The target is RelE from Mesorhizobium, a protein that represses translation. The site in question lies where helices meet β-strands, and it mixes hydrophobic side chains with charged ones. The binder is a nanobody, whose three variable loops are CDR1, CDR2 and CDR3.

Target sequence: MTWRVEFTPRAEKDIERLSTKDQRRILEFLNQRVSAHPNPRALAKRLTGTKEEAWRFRVGDHRIITQFQDSRLVVLVVEVGNRREVYR

Starting nanobody: QVQLVETGGGLVQPGGSLRLSCTASGFLFLLYYMYWVRQAPGKGLEWLSEISPDGSTTSYADSVKGRFTISRDNAKNTLYLQMNSLQPDDTAVYFCAKHNVGTPPNILDQHYWGQGTQVTVSS

Computed backbone of the complex, before any changes:
Amino acid sequence: MTWRVEFTPRAEKDIERLSTKDQRRILEFLNQRVSAHPNPRALAKRLTGTKEEAWRFRVGDHRIITQFQDSRLVVLVVEVGNRREVYR
Amino acid sequence: QVQLVETGGGLVQPGGSLRLSCTASGFLFLLYYMYWVRQAPGKGLEWLSEISPDGSTTSYADSVKGRFTISRDNAKNTLYLQMNSLQPDDTAVYFCAKHNVGTPPNILDQHYWGQGTQVTVSS
């Protein structure tokens, strides 16, 4: 089974600010490792204290905050940030 | 604003080839699944092909498999459809489409579309 990766408007703006190299690195991870993985949650850490179930991937210096839509096989990227900037 | 502009349509004889282009602006093209869709005269919309954001995965409707090739150039924000072995039944307006987040891929009329380019296959 293949998971499709989708991006919220917030996540798109976050990615647009990144260098071309960081954009490529993040998208390669999402489209090649996460999308094809039989259990993509295994590559992530579940965030606590959130009302909605949310999961964090790490790629280089960036955190990628996601939600899983299992019935549609979609990994929705909701936020992307530098690890030191996202949680301030 | 999302803008999609299709070019490359025209009149071609049966057995001929055409290459369609779709230039995208107003969104970060490299993030999105993109589609080709057509509408023949008096018919509904027909999904033809999709391509993943990085171009690594493609899929095709049975009616065009083996004859049409979807591709993209993310540096130029451009989507392509190479159409070979064209037949009269391929006559239609061809649209590129951008995936609308949260919409199932098969709900064609809810995605973002261009204005289309006419392809006519006739002797």
């Amino acid at each position: 089974m293949t998971w499709r990766v989708e991006f919220t408007p917030r996540a798109e703006k976050d990615i647009e600010r990144l260098s071309t190299k960081d954009q490529r690195r993040i998208l390669e991870f999402l489209n090649q490792r996460v999308s094809a993985h039989p259990n993509p949650r295994a590559l992530a850490k579940r965030l606590t204290g959130t009302k909605e179930e949310a999961w964090r991937f790490r790629v280089g210096d960036h955190r990628i905050i996601t939600q899983f839509q299992d019935s549609r096989l979609v990994v929705l990227v909701v936020e992307v940030g530098n690890r030191r900037e996202v949680y301030r | 604003q999302v803008q999609l502009v299709e070019t490359g349509g025209g009149l071609v004889q049966p057995g001929g080839s055409l290459r369609l282009s779709c230039t995208a602006s107003g969104f970060l093209f490299l993030l999105y699944y993109m589609y080709w869709v057509r509408q023949a005269p008096g018919k509904g919309l027909e999904w033809l092909s999709e391509i993943s954001p990085d171009g690594s995965t493609t899929s095709y409707a049975d009616s065009v498999k083996g004859r049409f090739t979807i591709s993209r150039d993310n540096a130029k924000n451009t989507l392509y459809l190479q159409m070979n072995s064209l037949q009269p039944d391929d006559t239609a307006v061809y649209f590129c489409a951008k995936h609308n987040v949260g919409t199932p891929p098969n709900i064609l009329d809810q995605h973002y579309w261009g204005q289309g380019t006419q392809v006519t296959v006739s002797s």

Residues are numbered sequentially along each chain, not by an antibody convention. Every structure described here, and every gain or loss in binding, is a computational estimate rather than a measurement.

## Variant 1

The starting design receives F27→I, Y32→L and T103→L. In CDR1, Y32 hydrogen-bonds to and packs against target E12, which F27 only grazes. In CDR3, T103 brushes target R72. The prediction for this set: probably a worse binder than the start.

The nanobody shifts to a different pose, with I27 against target Q23, L32 against target F7, and L103 still brushing R72. Leucine has no hydroxyl to offer E12, a plausible cost, although the three effects cannot be separated.

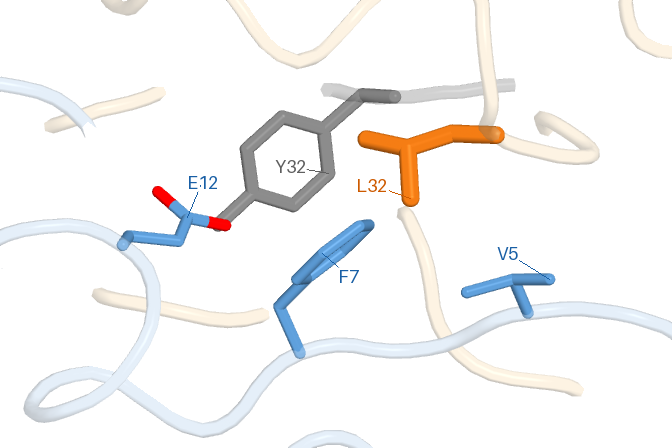
Y32→L beside target V5, F7 and E12, with the old side chain gray, the new one orange and target residues blue. The close-ups each come from a single predicted structure, whose polar contacts are dashed; the description keeps to bonds found in a majority of the models.

## Variant 2

Y33→F and E50→A alter two partners of target R4: Y33 lies against it, and E50 forms a salt bridge with it. What the pair does to predicted binding is weaken it relative to the start.

No reliable pose emerges. Alanine cannot pair with arginine's positive charge, and phenylalanine keeps the ring but loses the hydroxyl, so either loss could contribute.

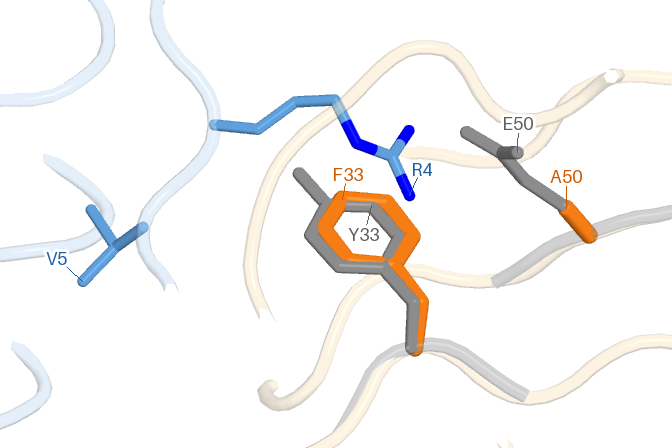
Y33→F and E50→A, laid onto the earlier design's pose, with target R4 and V5.

## Variant 3

This variant combines L31→T, Y33→N and E50→D. L31 nestles among target F7, E12, I15 and L27, while Y33 and E50 hold target R4. Taken together, the mutations are predicted to disfavor binding strongly.

The complex cannot be modelled with confidence. All three side chains become smaller, which may leave the hydrophobic patch poorly covered and the acid short of R4.

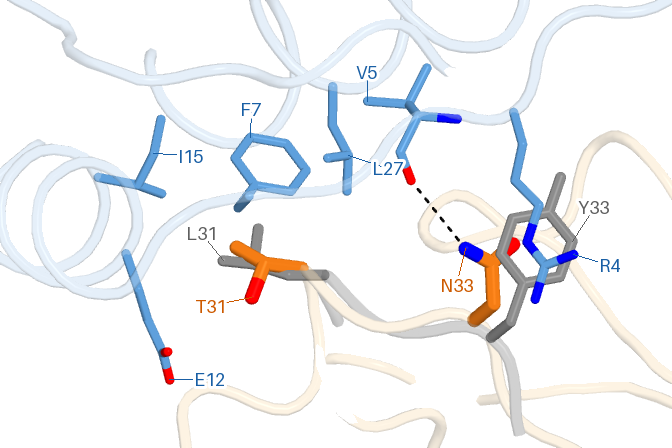
L31→T and Y33→N with target R4, V5, F7, E12, I15 and L27.

## Variant 4

T103→V, N106→G and Q110→D all fall in CDR3. T103 lightly touches target R72, and the other two have no lasting contact. The computed verdict: probably a weaker binder than the start.

The pose is uncertain, and the sparse original contacts do not explain the decline. Glycine's flexibility or the added charge might disturb the loop.

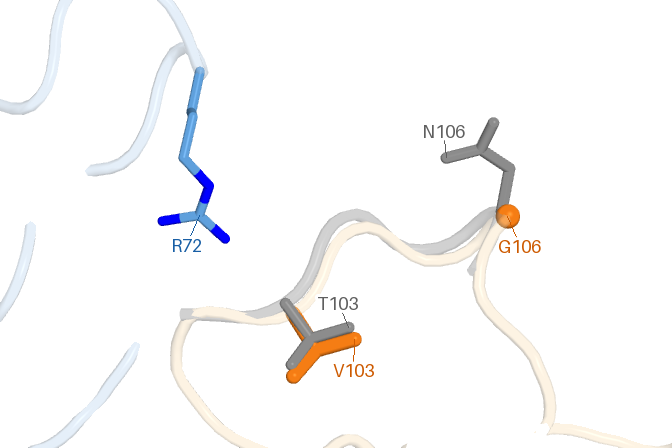
T103→V and N106→G with target R72.

## Variant 5

CDR1 takes L28→F, L30→H and Y32→F. L28 rests on target E12, I15 and E16, and its backbone hydrogen-bonds to E12. L30 leans on target L27, and Y32 supplies another bond to E12. Their expected effect on binding is to weaken it greatly.

No dependable placement is found. A bulky ring at 28, a polar ring at 30 and a missing hydroxyl at 32 could each spoil the fit against the helices.

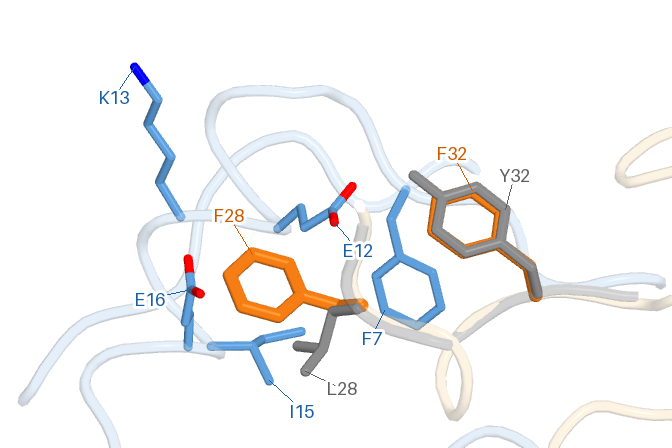
L28→F and Y32→F, laid onto the earlier design's pose, with target F7, E12, K13, I15 and E16.

## Variant 6

H99→N and Q110→F change CDR3, where H99 packs against and hydrogen-bonds to target E6, and Q110 has no steady partner. As a pair, they appear in the prediction to disfavor binding heavily.

The binding geometry is unresolved. The cost could come from the shorter side chain at 99, the new aromatic ring at 110, or both.

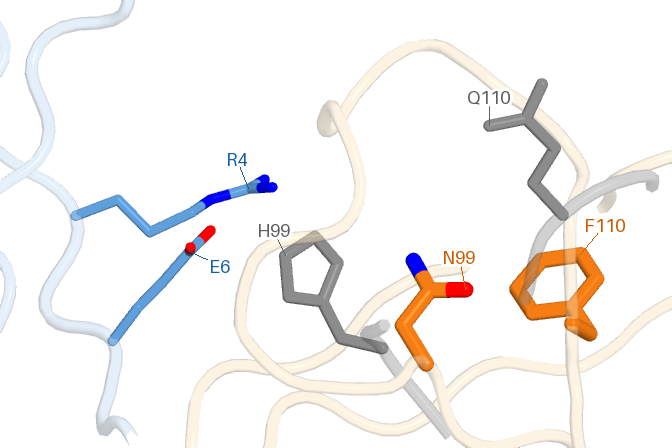
H99→N and Q110→F with target R4 and E6.

## Variant 7

L108→V and D109→E are conservative mutations of CDR3 residues that make no regular contact with the target. The prediction: probably a better binder than the start. Both are carried forward in the best design so far.

Neither new residue engages the target, but binder V101 now packs against target E6. This suggests an indirect effect, in which one part of the loop adjusts how another is presented.

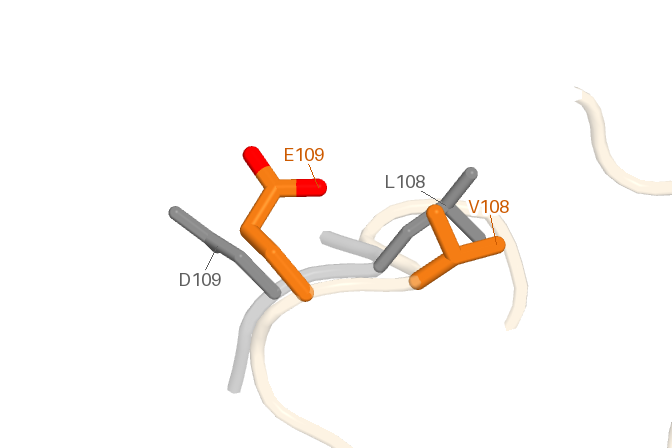
L108→V and D109→E, with no target residue close enough to draw.

## Variant 8

F27→Y, L28→Q and L30→H make CDR1 more polar. F27 skims target E12, L28 covers target E12, I15 and E16, and L30 meets target L27. What they do to modelled binding is weaken it sharply against the best design so far.

There is no trustworthy pose to inspect. Polar groups are costly to bury without hydrogen-bond partners, so glutamine beside target I15 is one suspect.

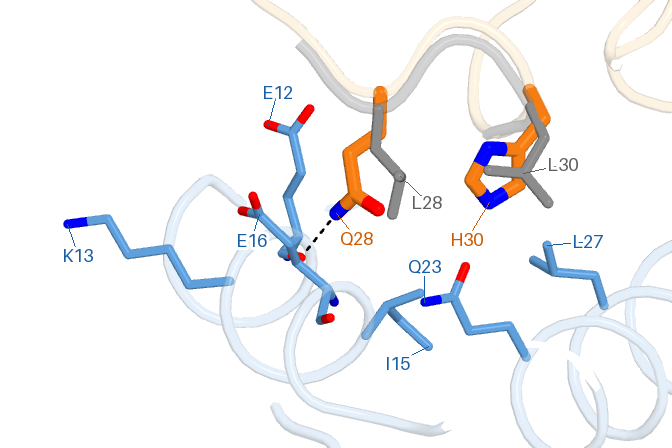
L28→Q and L30→H with target E12, K13, I15, E16, Q23 and L27.

## Variant 9

The mutations are L30→I, H99→Q and I107→D. L30 contacts target L27, H99 bonds to and lies against target E6, and I107 has no stable contact. Taken as a set, they are expected to disfavor binding.

I30 still meets L27, and Q99 keeps a hydrogen bond to E6, but neither Q99 nor binder V101 packs against that glutamate. The thinner packing may contribute, though no single mutation can be blamed.

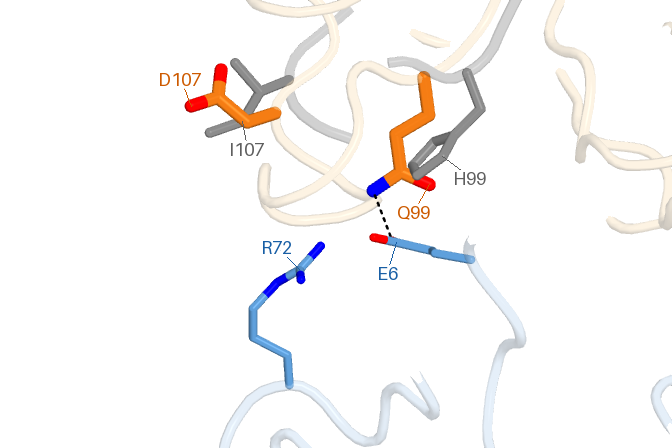
H99→Q and I107→D with target E6 and R72.

## Variant 10

L28→N, E50→Y and P53→S span two loops. L28 sits on target E12, I15 and E16, E50 pairs with target R4, and P53 just reaches target N31. The computed reading: probably a far worse binder than the best design so far.

The nanobody finds no convincing position. Removing both a hydrophobic side chain and the salt-bridging charge plausibly loosens two separate parts of the interface.

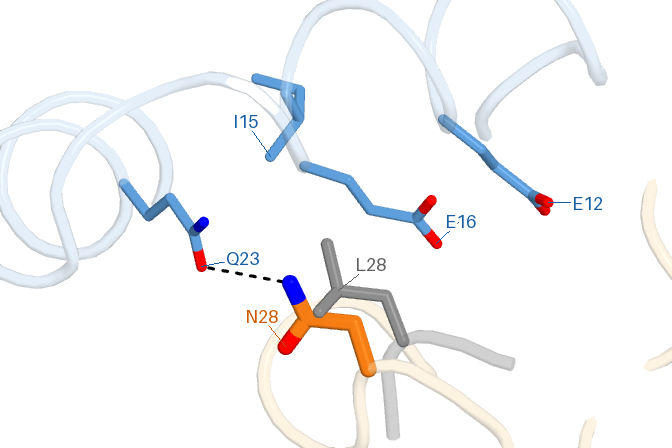
L28→N with target E12, I15, E16 and Q23.

## Variant 11

L28→N now comes alone, replacing the leucine that lies on target E12, I15 and E16 with an amide of similar size. What it does to predicted binding is weaken it greatly.

N28 keeps the backbone hydrogen bond to E12 and still lies against E12 and E16, but no longer against I15. Binder L31 also loses I15, and V101 loses target E6. Since the bond survives, leucine's value probably lies in its nonpolar packing. This mutation could by itself account for much of the previous variant's decline.

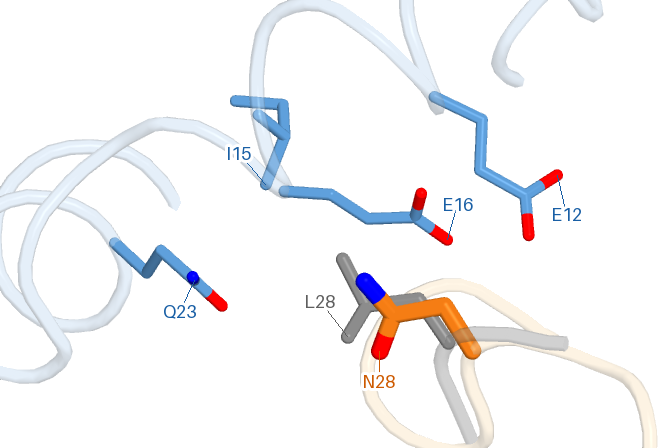
The single mutation L28→N with target E12, I15, E16 and Q23.

## Variant 12

CDR3 receives H99→N, V101→P and T103→V. In the best design so far, H99 hydrogen-bonds to target E6, both H99 and V101 pack against it, and the backbone of T103 bonds to target R72. Together, the mutations are computed to disfavor binding severely.

Only glancing contacts remain at these positions: N99 with target E6, P101 with E6 and F7, and V103 with R72. Proline restricts the backbone and may reshape the loop, but its part is not isolated.

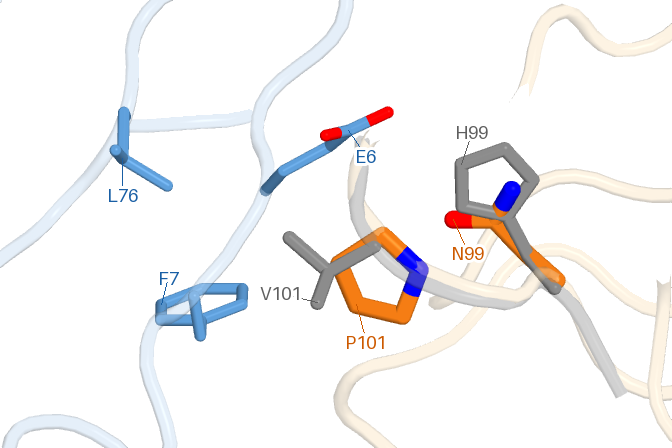
V101→P and H99→N with target E6, F7 and L76.

## Variant 13

N106→R puts a positive charge at a CDR3 position with no persistent target contact. The prediction: probably a better binder. R106 joins V108 and E109 in the best design so far.

The arginine has no steady partner either, so contacts do not explain the gain. Longer-range electrostatics or a shift in loop conformation are possibilities.

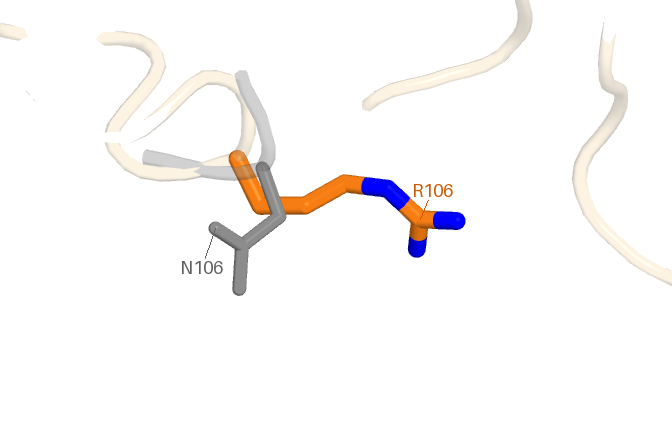
N106→R, with no target residue near enough to show.

## Variant 14

This variant carries F27→L, L30→G and P53→L. Binder F27 grazes target E12, L30 rests on target L27, and P53 brushes target N31. Their modelled effect on binding is to strengthen it, and all three are kept.

L53 now packs against target F7 and N31. Binder L27 still only grazes E12, G30 scarcely reaches target L27, and binder L31 and V101 lose their packing on target I15 and E6, respectively. The new hydrophobic contact from CDR2 may outweigh these losses, although the gain belongs to the whole set.

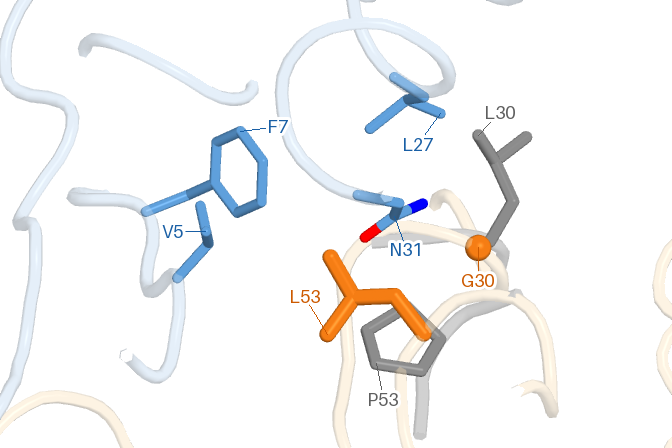
P53→L and L30→G with target V5, F7, L27 and N31.

## Variant 15

H99→N, P104→Q and I107→D return to CDR3. H99 bonds to and packs against target E6, P104 skims target R72, and I107 has no regular partner. Taken together, they are predicted to favor binding, and they enter the best design so far.

N99 touches E6 only lightly, Q104 still skims R72, and D107 makes no lasting contact. Elsewhere, V101 regains E6, and binder Y33 forms a hydrogen bond to the backbone of target V5, suggesting a better seat along the strand. H99→N and I107→D both appear in earlier, rejected variants, so their effects may depend on, or be masked by, the mutations that accompany them.

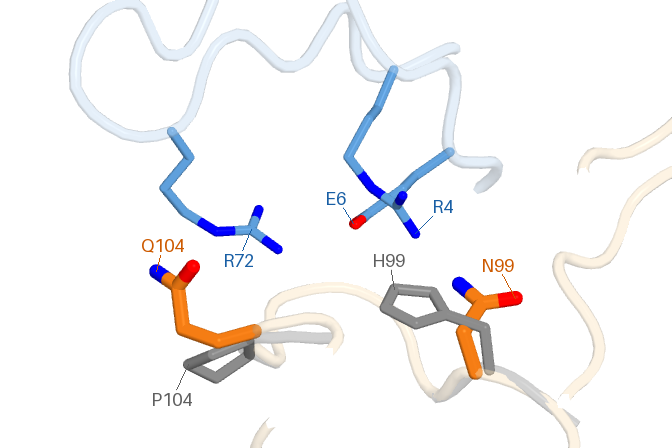
H99→N and P104→Q with target R4, E6 and R72.

## Variant 16

Y33→I is paired with N99→Q. Y33 lies against target R4 and bonds to the backbone of target V5, while N99 just reaches target E6. The computed verdict: probably a much weaker binder than the best design so far.

No pose is well defined. Isoleucine offers neither a flat ring for the arginine nor a hydroxyl for the backbone, a likely cost, though Q99 may contribute too.

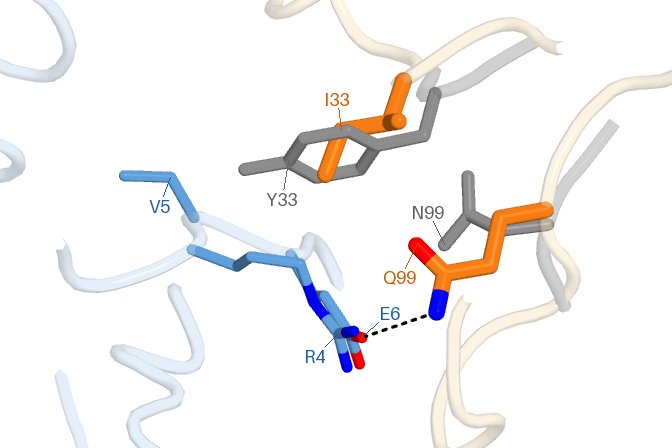
Y33→I and N99→Q with target R4, V5 and E6.

## Variant 17

Y35→F and E50→R change two polar partners of target R4, which has a hydrogen bond with Y35 and a salt bridge with E50. What the pair does to expected binding is weaken it drastically, and neither mutation is kept.

The complex has no reliable geometry. Phenylalanine cannot make the hydrogen bond, and an arginine at 50 probably repels R4.

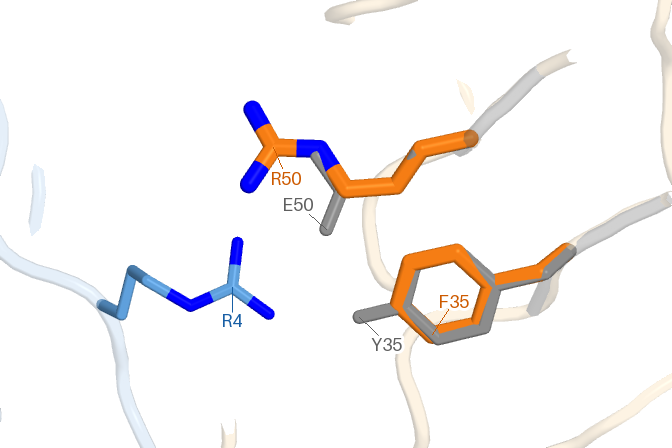
E50→R and Y35→F, laid onto the earlier design's pose, with target R4.

## What the target asks of a binder

The best design overall is variant 15, predicted to bind far better than the start, with a confidently modelled interface. It carries F27→L, L30→G, P53→L, H99→N, P104→Q, N106→R, I107→D, L108→V and D109→E.

Final nanobody: QVQLVETGGGLVQPGGSLRLSCTASGLLFGLYYMYWVRQAPGKGLEWLSEISLDGSTTSYADSVKGRFTISRDNAKNTLYLQMNSLQPDDTAVYFCAKNNVGTQPRDVEQHYWGQGTQVTVSS

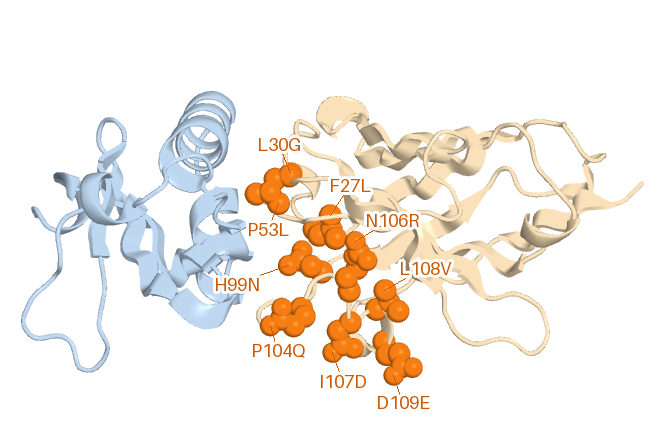
The final complex, with the target pale blue, the binder pale orange and side chains that differ from the start as orange spheres.

On the helical side, the predictions favor aliphatic side chains: binder L28 on target E12, I15 and E16, L31 on target F7, E12 and L27, and L53 on target F7 and N31. The case for L28 is clearest, because it is tested alone. Binder Y32 adds a hydrogen bond to E12, and D54 rests against N31.

Along the strand, they favor surrounding target R4 with an acid at binder position 50, tyrosines at 33 and 35, and P105, with Y33 also bonding to the backbone of target V5. CDR3 appears to work largely through its shape: V101 packs against target E6, while the backbones of G102 and T103 bond to target E6 and R72, respectively. Mutations at 106, 108 and 109 suggest that this loop can be tuned without direct contact, and neither L30 nor H99 is indispensable.

The predictions argue against a polar side chain at binder position 28. On the less direct evidence of combined mutations, they also disfavor removing or reversing the charge at 50, replacing the tyrosines at 32, 33 and 35, shrinking L31, and placing proline at 101.